# Binding a Strand Edge on a Rice Beta-Barrel

The exposed edge of a beta strand poses a chemical problem: its backbone can already hydrogen-bond with water. A binder has to replace those bonds while fitting the mixture of polar and greasy side chains around them.

Our target was the Retrovirus-related Pol polyprotein from transposon TNT 1-94-like beta-barrel domain-containing protein, from Oryza. Every structure and binding effect here was computed, and none was measured.

Target sequence: MGSYPAFQVSPEEAAKGKWYIATAATNHMTRDQSLISDLKPVTGRVVGGGNGAGLQVHGSGAVNTEMVAIPDVWYVPGINCNLVSVGQLCQLGLEVSIFRGVCTVTRASDGSVVGKANRSGAVYESEPHQGNFLFLVA

Starting minibinder, 65 residues: GVRVTFLALNRARAEFPDPNSDDPDKLVWALFERDPKTGKWTPIDRSPNGEPNEEVYRQVLAAFQ

Here is the predicted structure of the unmutated complex.
Amino acid sequence: MGSYPAFQVSPEEAAKGKWYIATAATNHMTRDQSLISDLKPVTGRVVGGGNGAGLQVHGSGAVNTEMVAIPDVWYVPGINCNLVSVGQLCQLGLEVSIFRGVCTVTRASDGSVVGKANRSGAVYESEPHQGNFLFLVA
Amino acid sequence: GVRVTFLALNRARAEFPDPNSDDPDKLVWALFERDPKTGKWTPIDRSPNGEPNEEVYRQVLAAFQ
Repeated sequence: MGSYPAFQVSPEEAAKGKWYIATAATNHMTRDQSLISDLKPVTGRVVGGGNGAGLQVHGSGAVNTEMVAIPDVWYVPGINCNLVSVGQLCQLGLEVSIFRGVCTVTRASDGSVVGKANRSGAVYESEPHQGNFLFLVA
Repeated sequence: GVRVTFLALNRARAEFPDPNSDDPDKLVWALFERDPKTGKWTPIDRSPNGEPNEEVYRQVLAAFQ
């Protein structure tokens, strides 16, 4: 059973398709199946929210960016916003570093930067350049 | 400032200036572990002089939001 944070964005913000880096997310999740390559159906898998209600996982696949292919992203049509899991990034050999309000995702093997996010209130919003996969935390 | 690096879902490292040095580039570190049942982060290891003070703790906890 997966988990996602209690953090929610307004419907207007959710419609912008931004990604949010979340330490409380066990898996990468998106409500937009068009972002996932090689989507495979998933049954019997549920994600629990900080607010209690479970959401059904409908599929799983990869999201490809210019910098990296991110595997094991769950398609969850009921999720409030697109989420990047810090834990899954670490499993890929990436590190997530926060310094002076900036979240930087680097490849642990050589220190190269694969993504950045800036703090916006209590969350980190991804920067919109170089790929479409950069992220925020609540 | 304090740099917080997440190494895994329940593991993070804080790096900050050595409080016993005048060199701002001389860093020390503390390692934190998250209890998956409570969500509480506590230090589990450190370098010499790497004991987190109140300010370091505050910055680390803010990063875990």

The binder's first strand paired with the target strand carrying V96 and I98, and its helix lay alongside. A script made each candidate by substitution in the running best, initially this starting design.

## The first strand and its approach

Candidate 1 combined V2I and R3E. Binder V2 had grazed target I98 and F99, while R3 rested against that phenylalanine. Predicted binding was reduced. E3 still met target F99, but binder F6 lost its packing against target V96. Arginine may suit an aromatic neighbour better than a negative charge does, although V2I could have contributed.

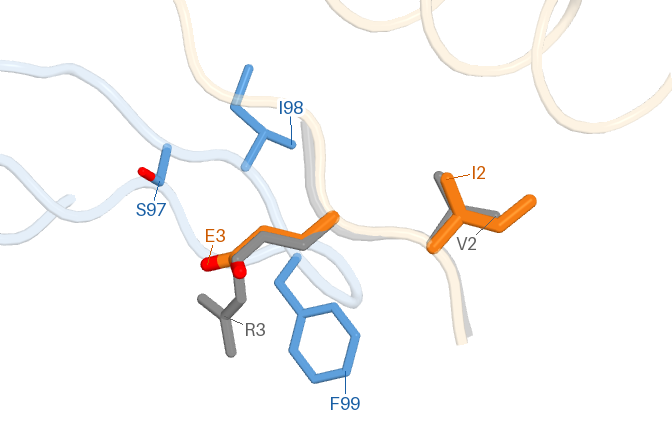
R3E and V2I beside target S97, I98 and F99, with old side chains gray, new ones orange and target residues blue. Dashes in these pictures mark polar contacts in a single prediction; the discussion ignores those that don't recur across predictions.

Candidate 2 carried T5I, F6Q and T42K. Binder T5 had touched target E95 and hydrogen-bonded to S97; binder F6 had nestled among target T23, V86, V96 and I98. Position 42 had no lasting contact. Predicted affinity was far lower, and no reliable bound arrangement emerged. Losing the hydroxyl, the hydrophobic ring or both probably undermined the strand pairing.

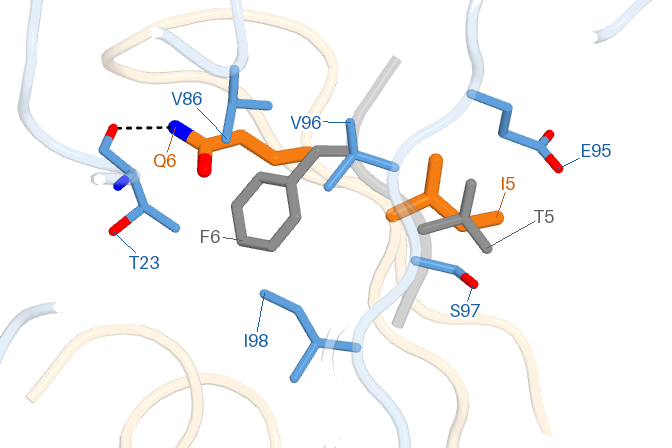
F6Q and T5I with target T23, V86 and E95 through I98.

Candidate 3 made V4I, where the binder's backbone bonded to that of target I98. Predicted binding was essentially unchanged. The bond survived, as one might expect of a contact that uses no side-chain atoms.

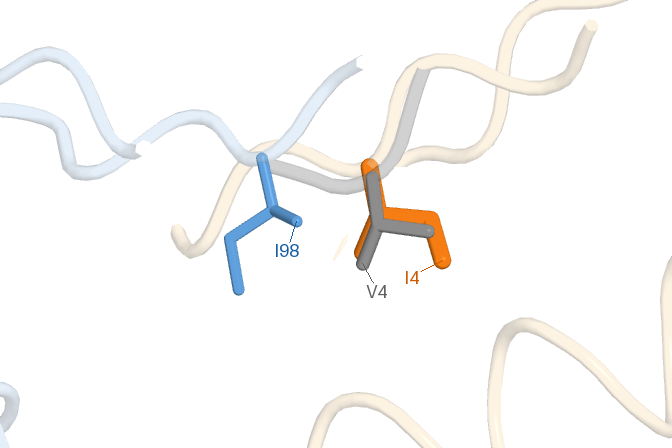
V4I next to target I98.

Candidate 4 introduced G1R at the binder's tip, which skimmed target F99 and R100. Predicted affinity stayed about level. Arginine made the same faint contacts, suggesting a peripheral position.

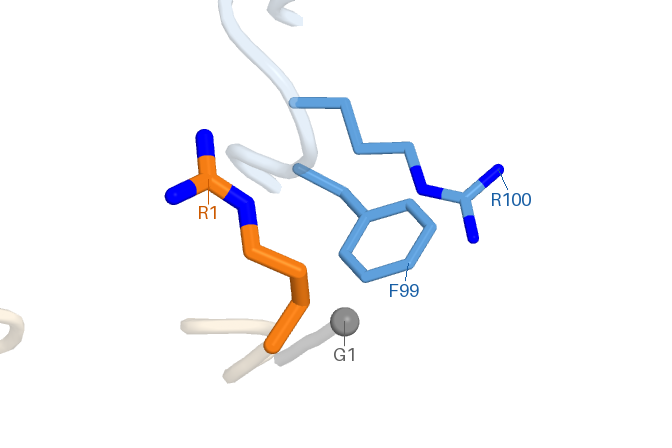
G1R near target F99 and R100.

Candidate 5 paired R3S, at the contact with target F99, with A8L, which lay just within reach of target C90. It was expected to be a much weaker binder. Both contacts persisted, so they left the size of the drop unexplained.

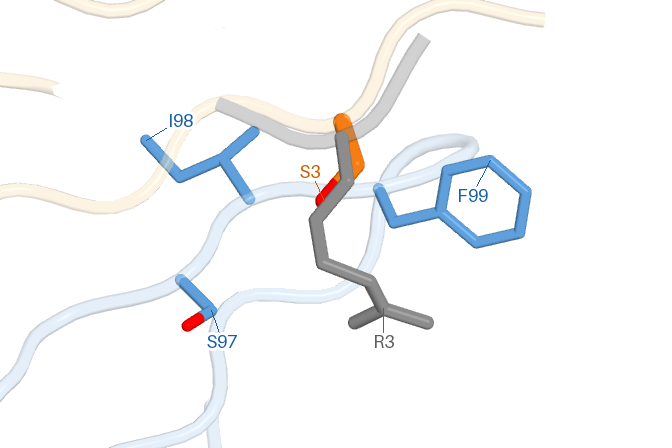
R3S alongside target S97, I98 and F99.

Candidate 6 brought G1Y, T5L and Q65D. The binder's two ends had only brushed the target, whereas T5 engaged target E95 and S97. The set was predicted to destabilize the complex severely, and the binder could not be placed reliably. As in candidate 2, a hydrocarbon side chain had replaced threonine, which cast suspicion on the missing hydroxyl without isolating it.

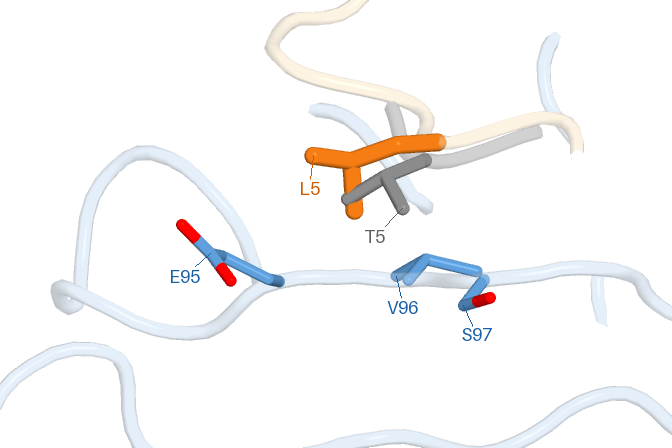
T5L opposite target E95, V96 and S97.

Candidate 7 changed only the arginine lying against target F99, through R3Q. This was predicted to diminish binding. Glutamine still reached the ring, so contact alone seemed insufficient; arginine's flat, positive tip may have added a cation–π attraction.

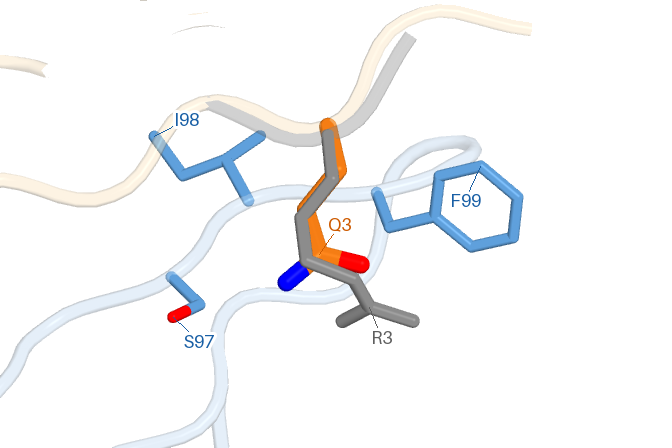
R3Q with target S97, I98 and F99.

## The strand and the loop beyond it

Candidate 8 combined V2A and R3T, both near target F99, with L9I, where leucine had leaned on G87 in the target's helix. Predicted binding hardly moved. T3 kept its contact, I9 shifted to target T26, and binder L7 and F64 gained packing. Those gains may have offset the loss of arginine, though similar ones had not rescued candidate 1.

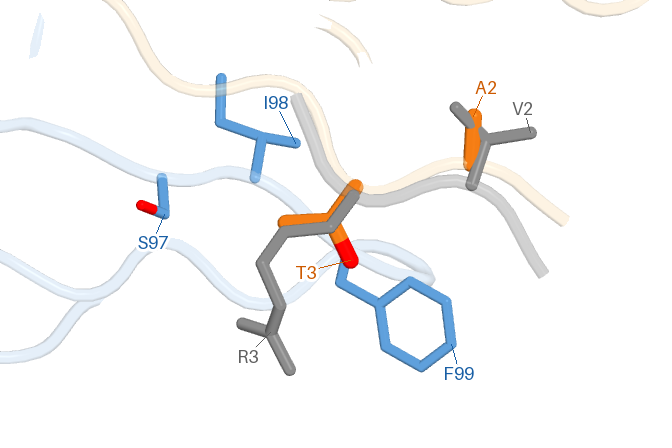
R3T and V2A beside target S97, I98 and F99.

Candidate 9 made L9I alone, at the contact with target G87. Predicted affinity was about the same. Isoleucine kept that contact, while binder L7 met target E95 and hydrogen bonds appeared elsewhere. Extra contacts evidently did not guarantee a predicted gain.

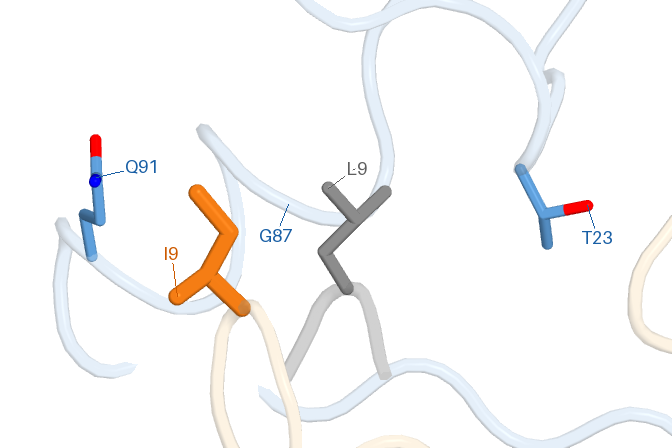
L9I among target T23, G87 and Q91.

Candidate 10 carried R3A, V4A and L7H. The old residues had, respectively, rested on target F99, bonded to I98's backbone, and grazed C90 and E95. Predicted binding was sharply reduced. The alanines kept their contacts, but H7 no longer reached target E95, and binder F6 lost its packing with target V96. Alanine favors strands less than valine does, so a looser strand was one possible cause.

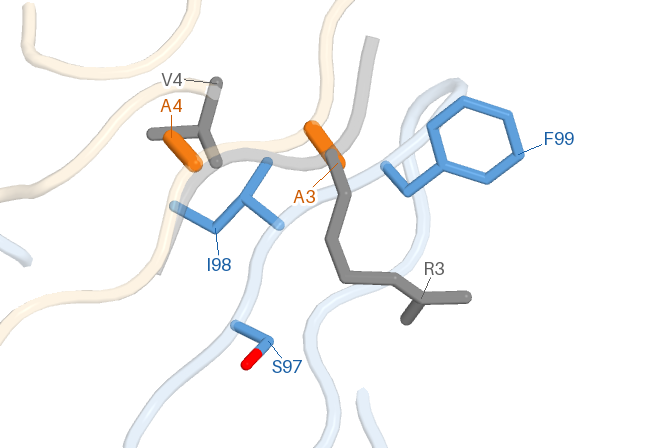
V4A and R3A across from target S97, I98 and F99.

Candidate 11 placed a charge beside target G87 with L9E. It was expected to be a stronger binder and became the running best. Glutamate only skimmed target G87, C90 and Q91, while binder L7 settled against target E95, as it had without benefit in candidate 9. Perhaps this loop site simply preferred a polar side chain.

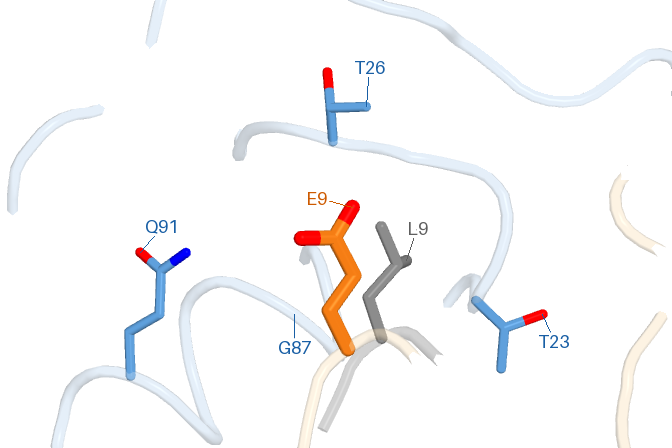
L9E near target T23, T26, G87 and Q91.

## The helix end, strand and loop together

Candidate 12 added R3V, L7W and Q65V. Binder R3 and L7 had lain against target F99 and E95, and Q65 had brushed target T23 and A122. Predicted affinity was lower. V65 nevertheless packed against target F7 and A22 and made hydrogen bonds through its backbone, while binder F64 lost its bond to target T23. That loss, or the missing arginine, may have outweighed the gains.

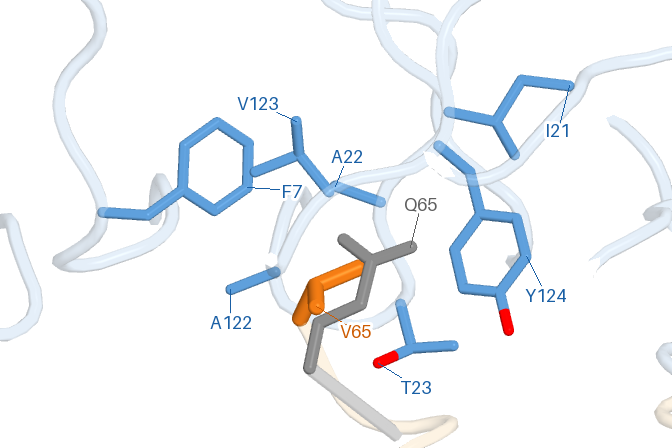
Q65V with target F7, I21 through T23, and A122 through Y124.

Candidate 13 shortened the side chain against target E95 through L7A. Predicted binding was effectively unchanged. Alanine still touched that glutamate, suggesting that leucine's bulk was dispensable.

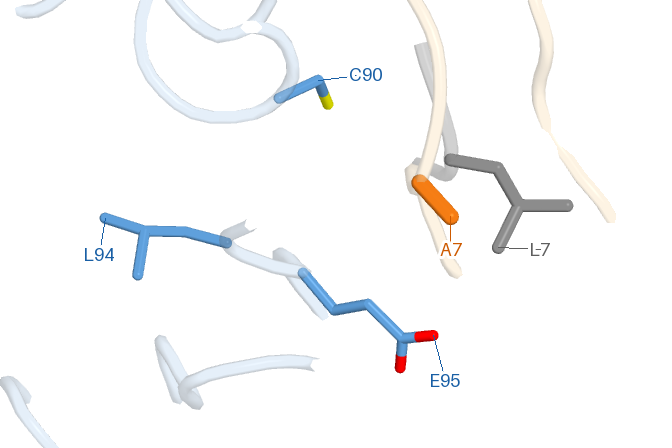
L7A beside target C90, L94 and E95.

Candidate 14 joined K40E, at a position without steady target contact, to F64L, where the binder's helix backbone bonded to target T23. The pair was predicted to stabilize the complex, and both entered the running best. L64 kept the bond, and binder Q65 gained one to the same threonine's backbone. A smaller side chain may have let the helix end settle, although the charge reversal could also have helped.

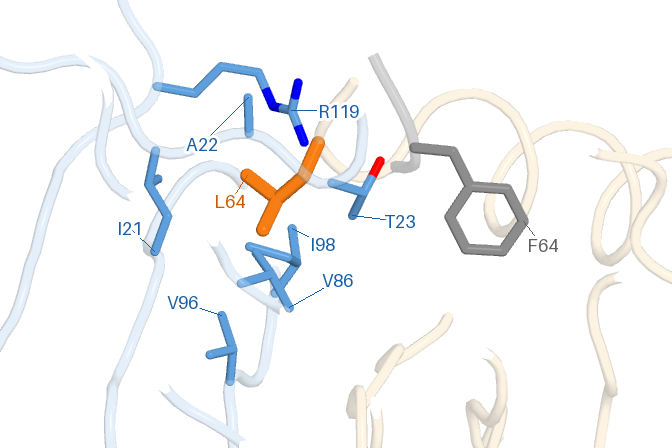
F64L amid target I21, A22, T23, V86, V96, I98 and R119.

Candidate 15 made R3N, L7P and A63S, at contacts with target F99, E95 and I98, respectively. These were predicted to diminish binding greatly. N3 kept its contact, but P7 and S63 retained only glancing ones, and binder T5 lost its hold on target E95 and S97. Proline lacks a backbone NH and fits strands poorly, making it a plausible, unproven culprit.

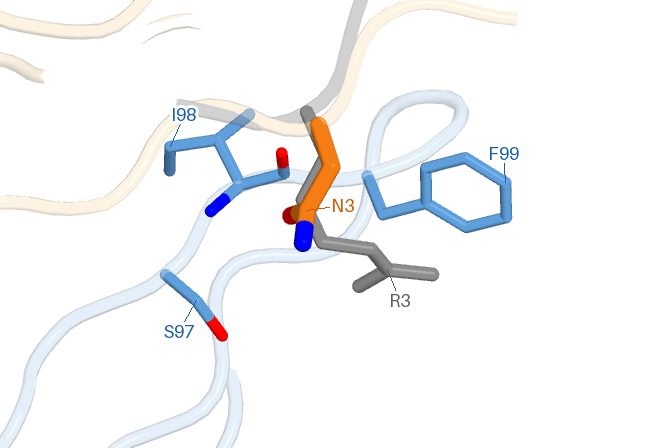
R3N next to target S97, I98 and F99.

Candidate 16 brought E9R, V60I and A63L. Binder E9 had grazed target G87, V60 had no stable contact, and A63 had rested on target I98. Predicted binding was improved, and this became the running best. R9 lay against target G87 and hydrogen-bonded to Q91 and the backbone of T26, while binder L63 touched the target only lightly. Arginine's reach and hydrogen-bond donors offered a likely explanation, but no candidate isolated its share.

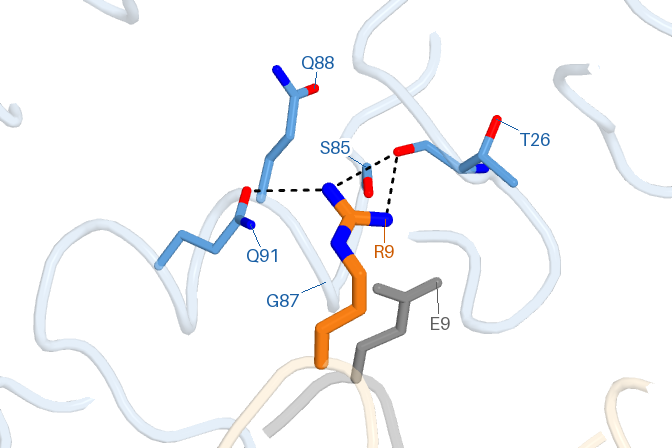
E9R with target T26, S85, G87, Q88 and Q91.

## The whole interface

Candidate 16 was the overall best, with far higher predicted affinity than the starting design and a confidently modelled interface. Its net substitutions were L9R, K40E, V60I, A63L and F64L.

Final sequence: GVRVTFLARNRARAEFPDPNSDDPDKLVWALFERDPKTGEWTPIDRSPNGEPNEEVYRQILALLQ

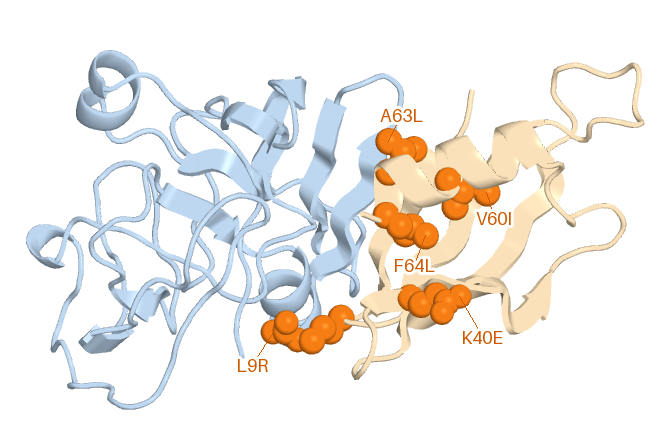
The final complex, with the target pale blue, the binder pale orange and side chains that differ from the start as orange spheres.

So what did this target want? The predictions favored a binder strand paired through the backbones of positions 4 and 6. Along it, they favored arginine at 3 against target F99 and, judging from combined substitutions, threonine at 5 for target S97 and phenylalanine at 6 for the patch around target V86 and V96.

At binder position 9, they favored a long polar side chain over leucine, with arginine reaching target T26 and Q91. Leucines at 63 and 64 accompanied predicted gains, always alongside other substitutions, and the binder's terminal backbone bonded to target T23.

There was room for arginine at binder position 1, isoleucine at 4 or alanine at 7. The predictions generally disfavored replacing R3, and most strongly disfavored combinations that removed the T5 hydroxyl or F6 ring, cut R3 down to serine or alanine, or put proline in the pairing strand.